# Shaping a nanobody against flavin reductase

The nanobody covers a patch of an Actinomycetes flavin reductase where a stretch of loops and a short strand lies beside helices. Leucines and prolines make much of this surface greasy, with charged side chains scattered among them. All structures and binding effects described here are computed predictions, and none has been measured.

Target sequence: MSRHGVPPVAVGPKMPSEHLPLRPLWLCRRCGQPWPCGAAKLALLAEYREVPVSLFLYLASCLHDAIDDLHRLNPSVTGSAAELFDRFLGWPARVACPPRA

Starting nanobody: QVQLQESGGGLVQAGGSLRLSCTTSGFTFSVDVISWFRQAPGEEREFVGAIIWETDVTDYADSVKGRFTISRDNAKNTFYLQMNSLKTEDTAVYYCAKTTLAELFGPGRAFKYWGQGTQVTVSS

In silico complex, binder last:
Amino acid sequence: MSRHGVPPVAVGPKMPSEHLPLRPLWLCRRCGQPWPCGAAKLALLAEYREVPVSLFLYLASCLHDAIDDLHRLNPSVTGSAAELFDRFLGWPARVACPPRA
Amino acid sequence: QVQLQESGGGLVQAGGSLRLSCTTSGFTFSVDVISWFRQAPGEEREFVGAIIWETDVTDYADSVKGRFTISRDNAKNTFYLQMNSLKTEDTAVYYCAKTTLAELFGPGRAFKYWGQGTQVTVSS
């Protein structure tokens, strides 16, 4: 999985992985924007470049957790499952597909 | 148009306390989420904490949990950030921001309404 000679993160620039979710509101832990924020999306696309199915599985687990968190925060909110689905799972195909061959 | 105004910033010694206020003039028509953010010079803006207006449910960044408390006074349209046990790392411009629960959990849109910020400086 990792490249041989994985870049030495300890000596190079800081890792961009600090754009991680903060529960239960699912804000970006670093910038405070709703997660996944723009920086988080770029980092995820880069990390999962060779394994797009794994990205979808990870995001599906996040979606599951976010649905649970919303229910705990306000059981009477009928926040659309379709909107949550789109937020977590709808964006990778839209941004990862280059326009042409 | 919705406006937010922070106040209460200033200079305080480490270990001290300070209370920030966020007064809003104008409201959205759904469940509001009020958040505090902070930004130190040369750094990206950082989440501090949030409160859901209707339920008083709060969430805090790990770096401030146990030291900072968000509360509200609906009669004055004001939200507070009580900051205790201040550290020099808490030095920043503090912003309040506002969105709705529907915007936050549905499409995940960026916070729409922001105040101008208030400076907090913690000296050692």
């Amino acid at each position: 999985m990792s490249r041989h000679g994985v870049p030495p993160v300890a000596v190079g620039p800081k890792m961009p992985s600090e754009h991680l979710p903060l529960r239960p509101l699912w804000l970006c832990r670093r910038c405070g924007q709703p997660w996944p924020c723009g920086a988080a999306k770029l980092a995820l696309l880069a990390e999962y470049r060779e394994v797009p199915v794994s990205l979808f599985l990870y995001l599906a687990s996040c979606l599951h957790d976010a649905i649970d968190d919303l229910h705990r925060l306000n059981p009477s909110v009928t926040g659309s499952a379709a909107e949550l689905f789109d937020r977590f799972l709808g964006w990778p195909a839209r941004v990862a597909c280059p326009p042409r061959a | 148009q919705v406006q937010l105004q922070e106040s209460g910033g200033g200079l305080v010694q480490a270990g001290g306390s300070l209370r920030l206020s966020c007064t809003t003039s104008g409201f959205t028509f759904s469940v509001d989420v009020i958040s505090w953010f902070r930004q130190a010079p040369g750094e990206e803006r950082e989440f501090v904490g949030a409160i859901i207006w209707e339920t008083d449910v709060t969430d805090y960044a790990d770096s401030v949990k146990g030291r900072f408390t968000i509360s509200r006074d609906n009669a004055k349209n004001t939200f507070y950030l009580q900051m205790n046990s201040l550290k020099t790392e808490d030095t920043a411009v503090y912003y309040c921001a506002k969105t709705t629960l529907a915007e936050l959990f549905g499409p995940g849109r960026a916070f729409k309404y922001w105040g101008q910020g208030t400076q907090v400086t913690v000296s050692s």

Numbering is sequential along each chain and follows no antibody scheme. Each trial alters the incumbent, the best design so far, and its swaps are dropped unless they help. Swapped residues always belong to the binder, and the partners they touch belong to the target.

## Trial 1: Thr99Ala/Ala110Ile

Both positions lie in CDR3, the third binding loop. Thr99 has no steady partner, and Ala110 grazes Gln33 and Pro34. The pair is expected to hurt. No reliable bound structure emerges, so contacts cannot explain why.

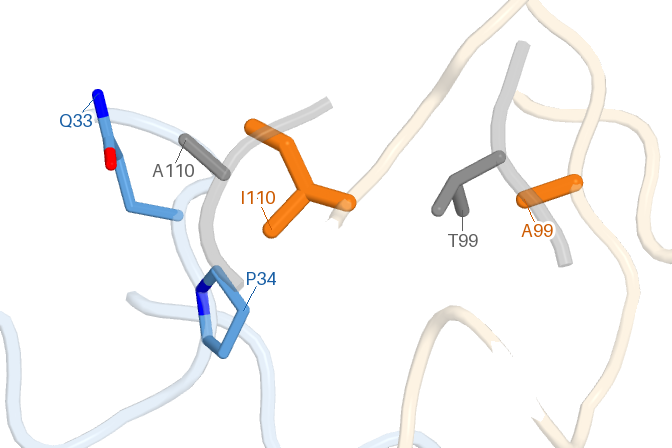
Ala110Ile/Thr99Ala near target Gln33 and Pro34, with old side chains gray, new ones orange and target residues blue. These views use one predicted model apiece and draw its polar contacts as dashes; the description keeps to bonds found in a majority of the models.

## Trial 2: Leu104Phe

CDR3's Leu104 rests against Leu25, Leu27 and Pro34 and makes a backbone hydrogen bond to Arg87. This swap is expected to hurt badly. The binder can no longer be placed with confidence, perhaps because a rigid ring does not fit the leucine's space.

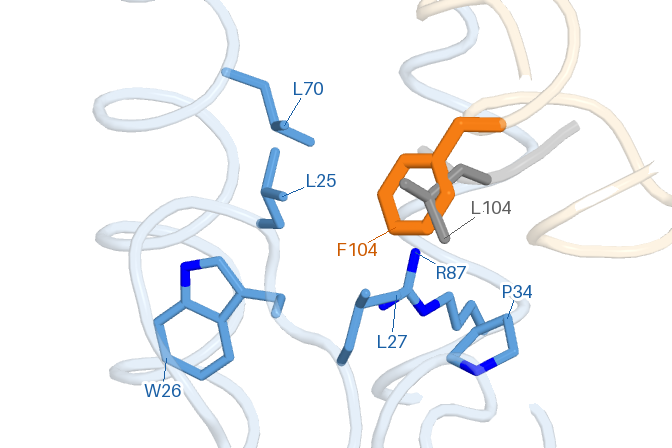
Leu104Phe among target Leu25, Leu27, Pro34 and Arg87.

## Trial 3: Phe105Ile/Ala110Thr

Phe105, in CDR3, spans Leu25, Trp26, Leu70 and Leu73, while Ala110 skims Gln33 and Pro34. Together the swaps are expected to hurt severely. The modelled complex becomes uncertain. Losing the ring's broad packing is a plausible cause, though neither swap is isolated.

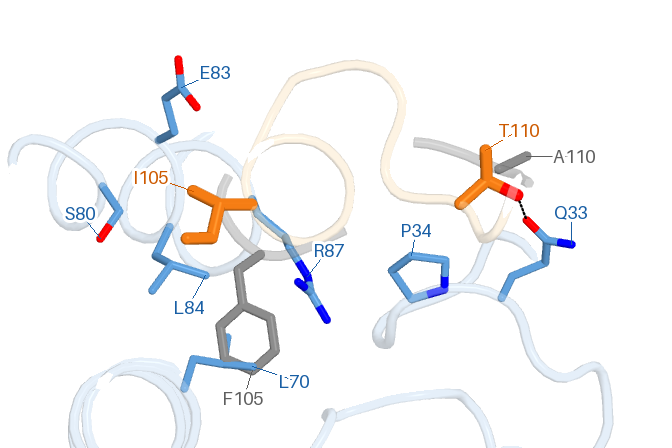
Phe105Ile/Ala110Thr with target Gln33, Pro34, Leu70 and Leu84.

## Trial 4: Ala50Val/Pro107Thr

CDR2's Ala50 only just reaches Leu25, and CDR3's Pro107 brushes Glu83. The pair is expected to help, and both swaps enter the incumbent. Val50 now presses on Leu25, Thr107 stays marginal, and the binder's Phe105 gains Ala66 and Leu84. Valine's two extra methyl groups may fill a hydrophobic gap, although the threonine could also contribute.

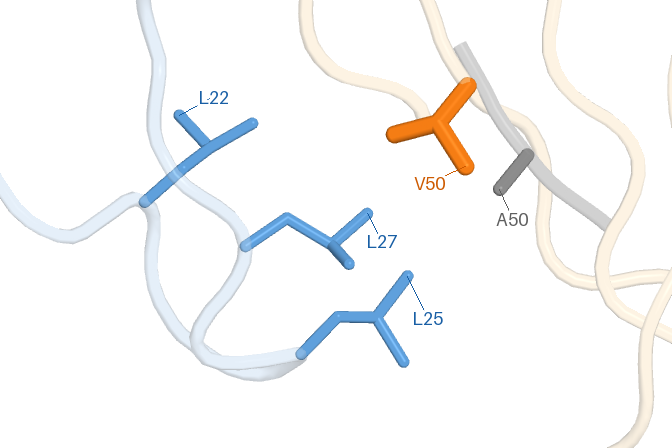
Ala50Val beside target Leu22, Leu25 and Leu27.

## Trial 5: Ile52Arg/Phe111Val

Ile52 in CDR2 lies against Leu25 and Leu73, and Phe111 in CDR3 covers Leu27. These swaps are expected to hurt greatly. Arg52 merely grazes Leu73, and Val111 only brushes Gln33. A charge among leucines and a smaller side chain at 111 probably both sacrifice hydrophobic burial.

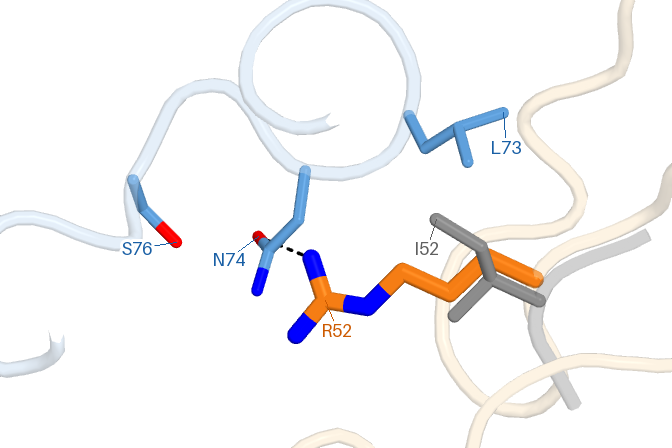
Ile52Arg near target Leu73, Asn74 and Ser76, with the old binder laid onto the new pose.

## Trial 6: Ile52Met/Leu104Val/Phe105Ser

All three original residues meet Leu25. Ile52 also touches Leu73, Leu104 reaches Leu27 and Pro34, and Phe105 contacts Trp26, Ala66, Leu70 and Leu84. The combination is expected to hurt. Met52 keeps its partners, but Val104 loses Pro34 and Ser105 makes only glancing contacts. New backbone hydrogen bonds to target Arg87 and Gln33 apparently cannot repay the lost packing.

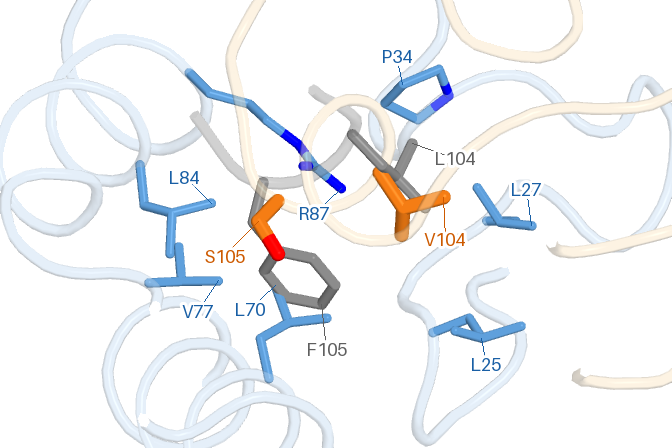
Phe105Ser/Leu104Val among target Leu25, Leu27, Pro34, Leu70 and Leu84.

## Trial 7: Asp59Leu

In the incumbent, CDR2's Asp59 leans on Leu22 alone. The swap is expected to help and is carried forward. Leu59 covers Leu22, Pro24 and Leu25. This nonpolar loop likely suits leucine because, unlike a carboxylate, it pays little for leaving water.

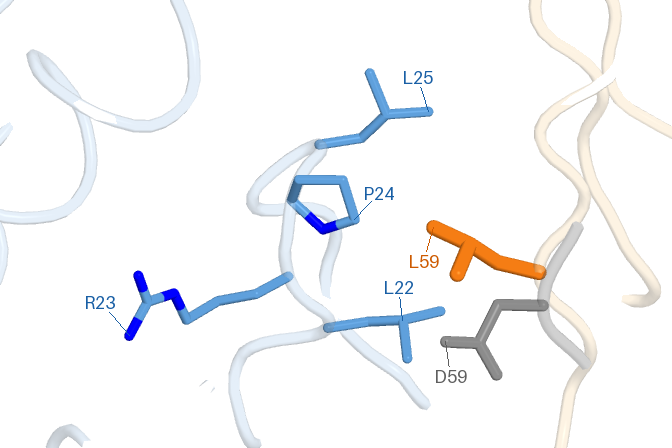
Asp59Leu against target Leu22, Arg23, Pro24 and Leu25.

## Trial 8: Leu59Tyr/Leu104Pro

Leu59 sits on Leu22, Pro24 and Leu25, and Leu104 on Leu25, Leu27 and Pro34. Replacing both is expected to hurt badly. Tyr59 trades Leu25 for Arg23, while Pro104 loses the packing and the hydrogen bond to Arg87. The salt bridge from binder Asp62 to target Arg29 also goes. Proline may distort CDR3, but tyrosine could share the blame.

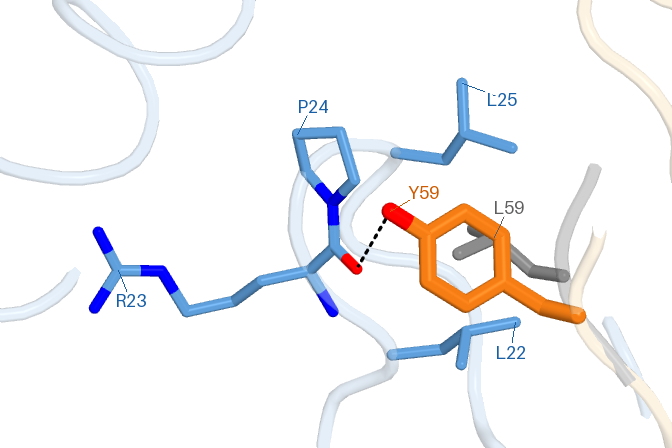
Leu59Tyr against target Leu22, Arg23, Pro24 and Leu25.

## Trial 9: Leu101Thr/Phe105Met/Gly108Ile

Within CDR3, Leu101 meets Leu73, Phe105 bridges Leu25 and Trp26 to the helices, and Gly108 skims Pro34 and Arg87. The trio is expected to hurt severely. Ile108 settles against Arg87, but Thr101 loses Leu73, and Met105 holds only Leu70, Val77 and Leu84. Thinner hydrophobic coverage is the likely cost.

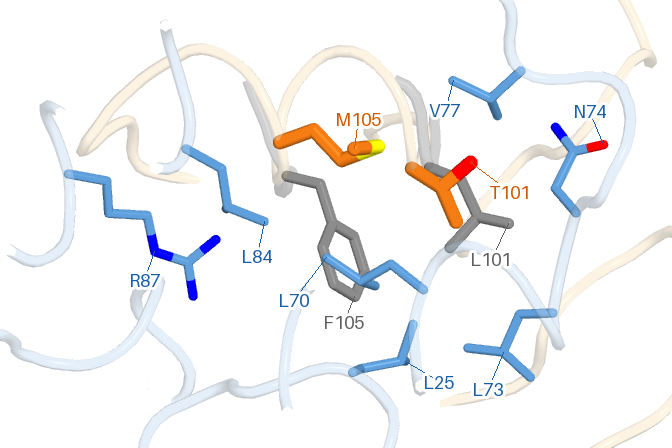
Phe105Met/Leu101Thr with target Leu25, Leu70, Leu73, Val77 and Leu84.

## Trial 10: Leu101Ile/Leu104Gly/Gly108Leu

Leu101 rests on Leu73, Leu104 on Leu25, Leu27 and Pro34, and Gly108 lies near Pro34 and Arg87. This set is expected to hurt greatly. All three replacements make only faint contact, and binder Phe105 loses Trp26 and Ala66. Glycine removes a side chain and adds flexibility, which may unsettle the loop.

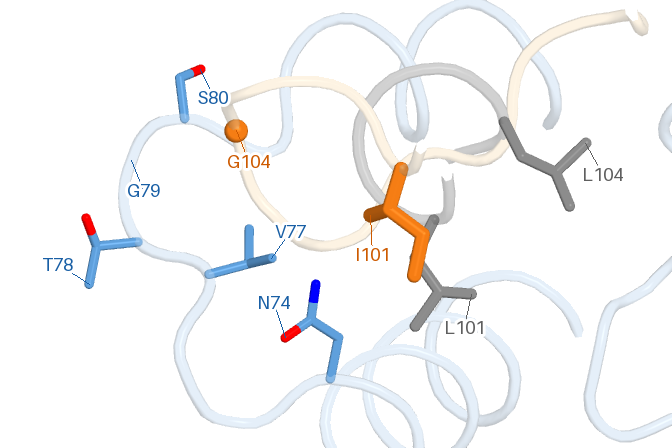
Leu104Gly/Leu101Ile near target Asn74, Val77 and Ser80, with the old binder laid onto the new pose.

## Trial 11: Leu59Asp/Thr100Pro

Leu59 covers Leu22, Pro24 and Leu25, whereas CDR3's Thr100 has no lasting contact. The swaps are expected to hurt a great deal. Asp59 retains only Leu22, undoing the gain of trial 7. Pro100 has no steady partner either, but may reshape CDR3, where Leu104 loses Pro34 and Phe105 loses Leu25.

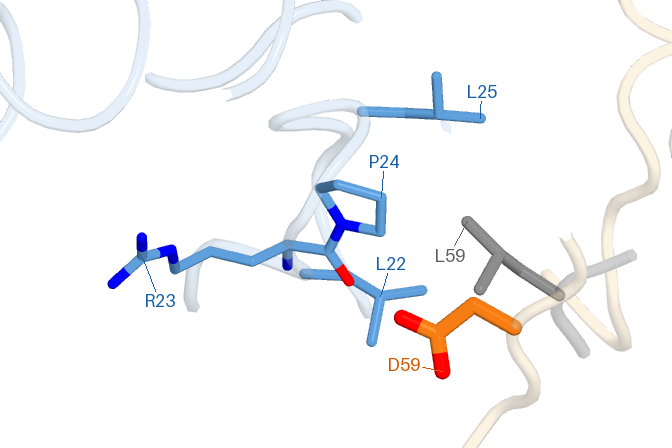
Leu59Asp beside target Leu22, Arg23, Pro24 and Leu25.

## Trial 12: Phe105Trp/Gly108Trp/Phe111Met

Phe105 reaches from Leu25 and Trp26 to the helices, Gly108 brushes Pro34 and Arg87, and Phe111 lies on Leu27. These changes are expected to hurt badly. Trp105 touches only Leu70, His71 and Leu84, while Trp108 and Met111 hardly engage. Added bulk yields less packing, suggesting that shape matters more than size.

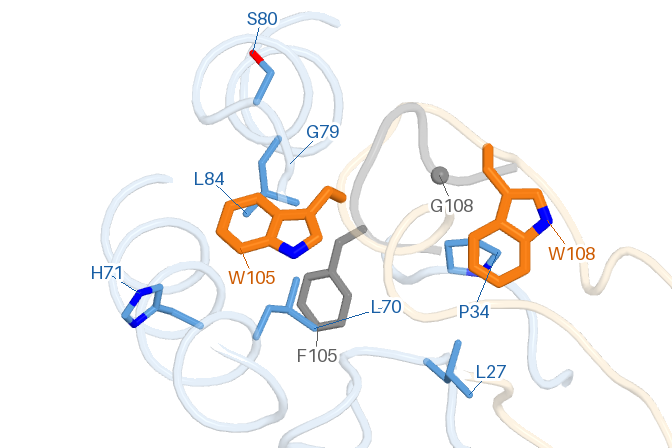
Phe105Trp/Gly108Trp with target Pro34, Leu70, His71 and Leu84.

## Trial 13: Leu59Asp/Thr107Pro/Ala110Ile

Leu59 holds Leu22, Pro24 and Leu25, Thr107 grazes Glu83, and Ala110 skims Gln33 and Pro34. The combination is expected to hurt severely. Pro107 meets Glu83 and Ile110 stays peripheral, but Asp59 again keeps only Leu22, and binder Phe105 loses Ala66 and Leu73. Given trial 7, aspartate probably explains part of the loss.

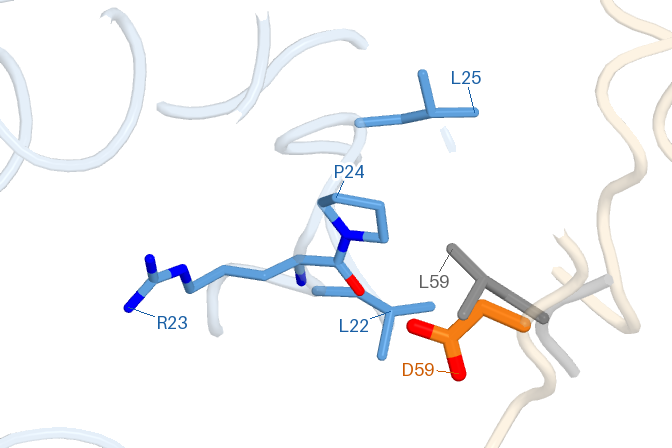
Leu59Asp facing target Leu22, Arg23, Pro24 and Leu25.

## Trial 14: Ile52Val/Gly106Asn/Thr107Pro

Ile52 contacts Leu25 and Leu73. In CDR3, Gly106 lightly touches Glu83 and Arg87, and Thr107 brushes Glu83. The trio is expected to help and joins the incumbent.

Val52 keeps Leu25, Asn106 hydrogen-bonds to Glu83, and Pro107 nestles against Pro34 and Arg87. Elsewhere in the binder, Val57 picks up Leu73 and Leu101 gains Asn74 and Val77, while Leu104 and Phe105 both leave Leu25 and Leu104 also leaves Pro34. Pairing an amide with a carboxylate may favor this arrangement, but no single swap can claim the benefit.

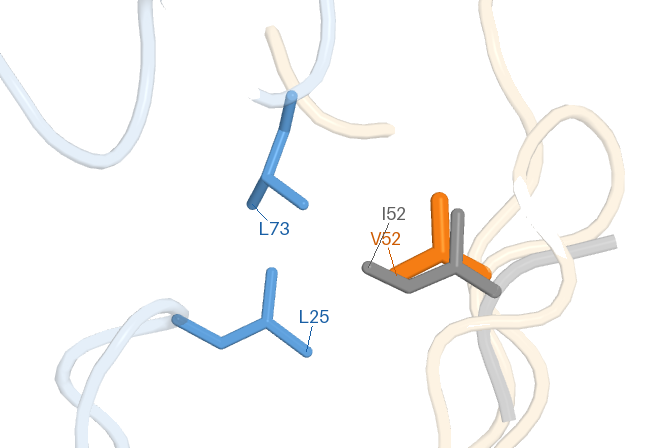
Ile52Val near target Leu25 and Leu73.

## Trial 15: Pro107Ala/Arg109Leu/Phe111Tyr

Pro107 rests on Pro34 and Arg87, its CDR3 neighbor Arg109 forms a salt bridge with Glu83, and Phe111 covers Leu27. The swaps are expected to hurt. Ala107 keeps only Arg87, Leu109 has no steady partner, and Tyr111 exchanges Leu27 for a hydrogen bond to the backbone of Gly32. That bond seems too little to offset the lost charge pairing and packing.

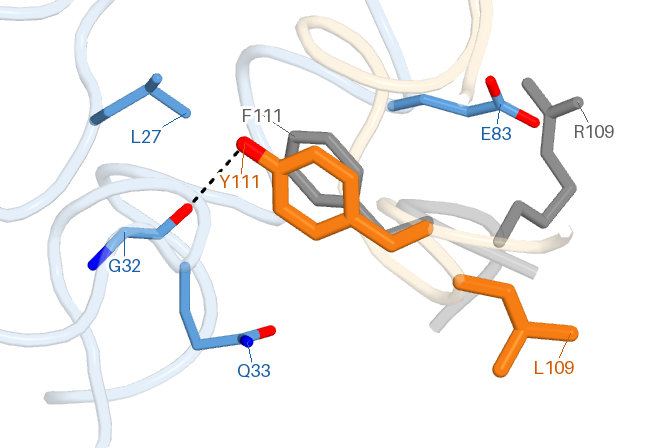
Phe111Tyr/Arg109Leu with target Leu27, Gly32, Gln33 and Glu83.

## Trial 16: Leu104Val

Leu104 now lies on Leu27 and retains its backbone hydrogen bond to Arg87. Shortening it is expected to hurt. Val104 preserves the bond but loses Leu27, which suggests that leucine's reach matters in its own right.

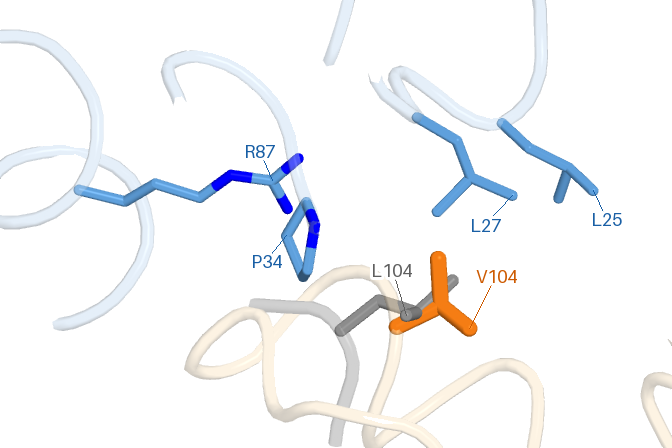
Leu104Val among target Leu25, Leu27, Pro34 and Arg87.

## Trial 17: Phe105Arg/Ala110Val

Phe105 now sits among Leu70, Val77, Gly79, Ser80 and Leu84, and Ala110 rests on Pro34. This pair is expected to hurt. Val110 keeps Pro34. Arg105 bonds to the backbone of Gly79 and Ser80 and forms a salt bridge with Glu83, but abandons Leu70 and Val77, and binder Asn106 loses its hydrogen bond to Glu83. The new polar links, which compete with water, may be worth less than a buried ring.

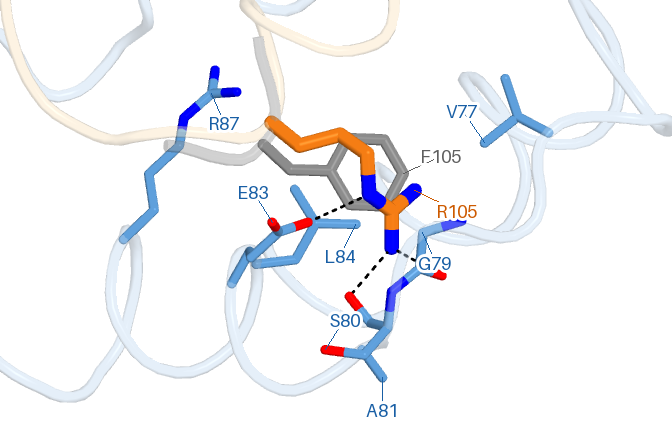
Phe105Arg with target Val77, Gly79, Ser80, Glu83 and Leu84.

## Trial 18: Val31Leu/Thr55Ser/Arg109Gly

CDR1's Val31 touches Asn74, CDR2's Thr55 grazes Leu73, and Arg109 pairs with Glu83. Together the changes are expected to hurt. Leu31 keeps Asn74, Ser55 has no steady contact, and Gly109 only brushes Pro34. As in trial 15, the missing salt bridge is a plausible cause, though it is never removed alone.

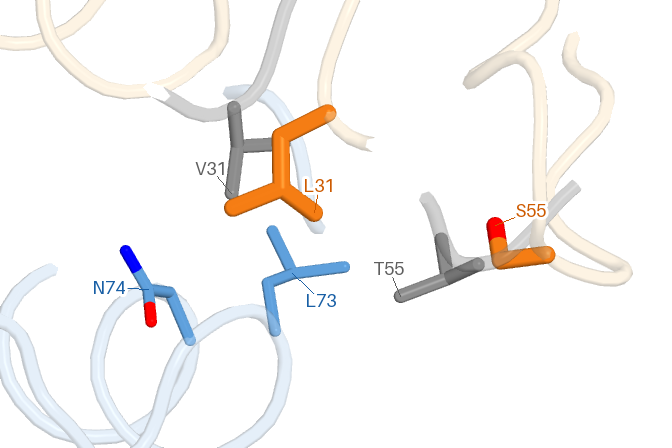
Val31Leu/Thr55Ser near target Leu73 and Asn74.

## Trial 19: Val50Gly/Leu59Asp/Phe105Met

Val50 presses on Leu25 and Leu27, Leu59 lines the loop from Leu22 to Leu25, and Phe105 occupies its site beside Leu70, Val77 and Leu84. The set is expected to hurt greatly. No dependable complex results, possibly because three hydrophobic anchors are disturbed at once.

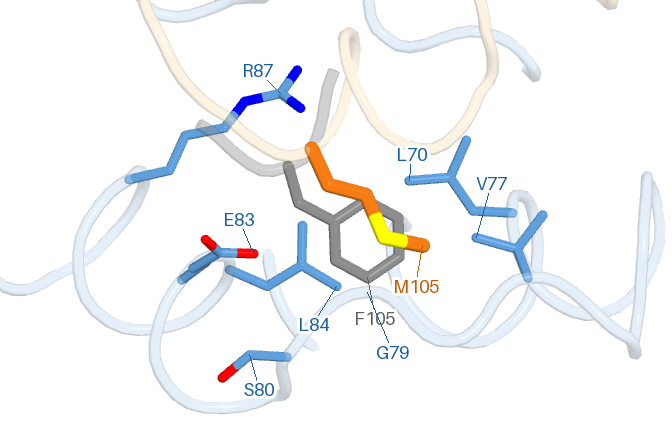
Phe105Met among target Leu70, Val77, Gly79, Ser80 and Leu84.

## The best design

The incumbent from trial 14 is the best overall and is predicted to bind far better than the start, with a confidently modelled interface. It carries Ala50Val/Ile52Val/Asp59Leu/Gly106Asn, with position 107 back at proline.

Final nanobody: QVQLQESGGGLVQAGGSLRLSCTTSGFTFSVDVISWFRQAPGEEREFVGVIVWETDVTLYADSVKGRFTISRDNAKNTFYLQMNSLKTEDTAVYYCAKTTLAELFNPGRAFKYWGQGTQVTVSS

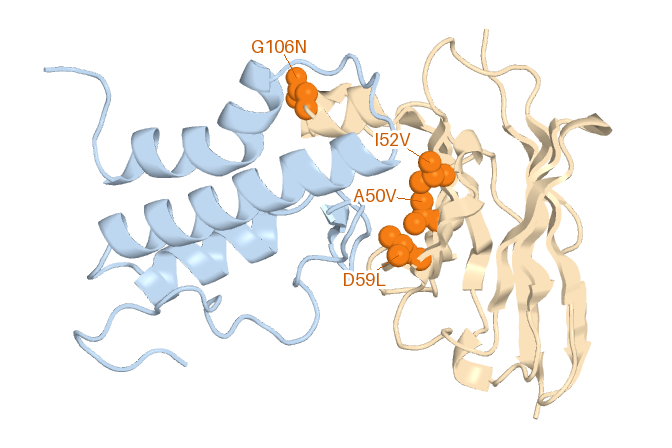
The whole final complex, with the target pale blue, the binder pale orange and side chains that differ from the start as orange spheres.

## What this target wants

The predictions favor close-fitting nonpolar side chains over target Leu22, Pro24, Leu25 and Leu27. The binder supplies Val50, Val52, Leu59, Leu104 and Phe111, and single swaps directly support the two leucines. Binder Leu101 and Phe105 extend the coverage to target Leu70, Leu73, Val77 and Leu84. Every trial replacing Phe105 fares worse, though always with other swaps alongside.

The favored polar residues have matching partners. Binder Asn106 and Arg109 engage target Glu83, while framework Glu46 and Asp62, never varied, pair with target Arg30 and Arg29.

The predictions argue against aspartate at binder position 59 and against either a ring or a shorter side chain at 104. More tentatively, since the evidence comes from combined swaps, they disfavor a charge at 52, proline at 100 or 104, bulk at 108 or 110, and trading hydrophobic packing at 105 or 111 for extra hydrogen bonds.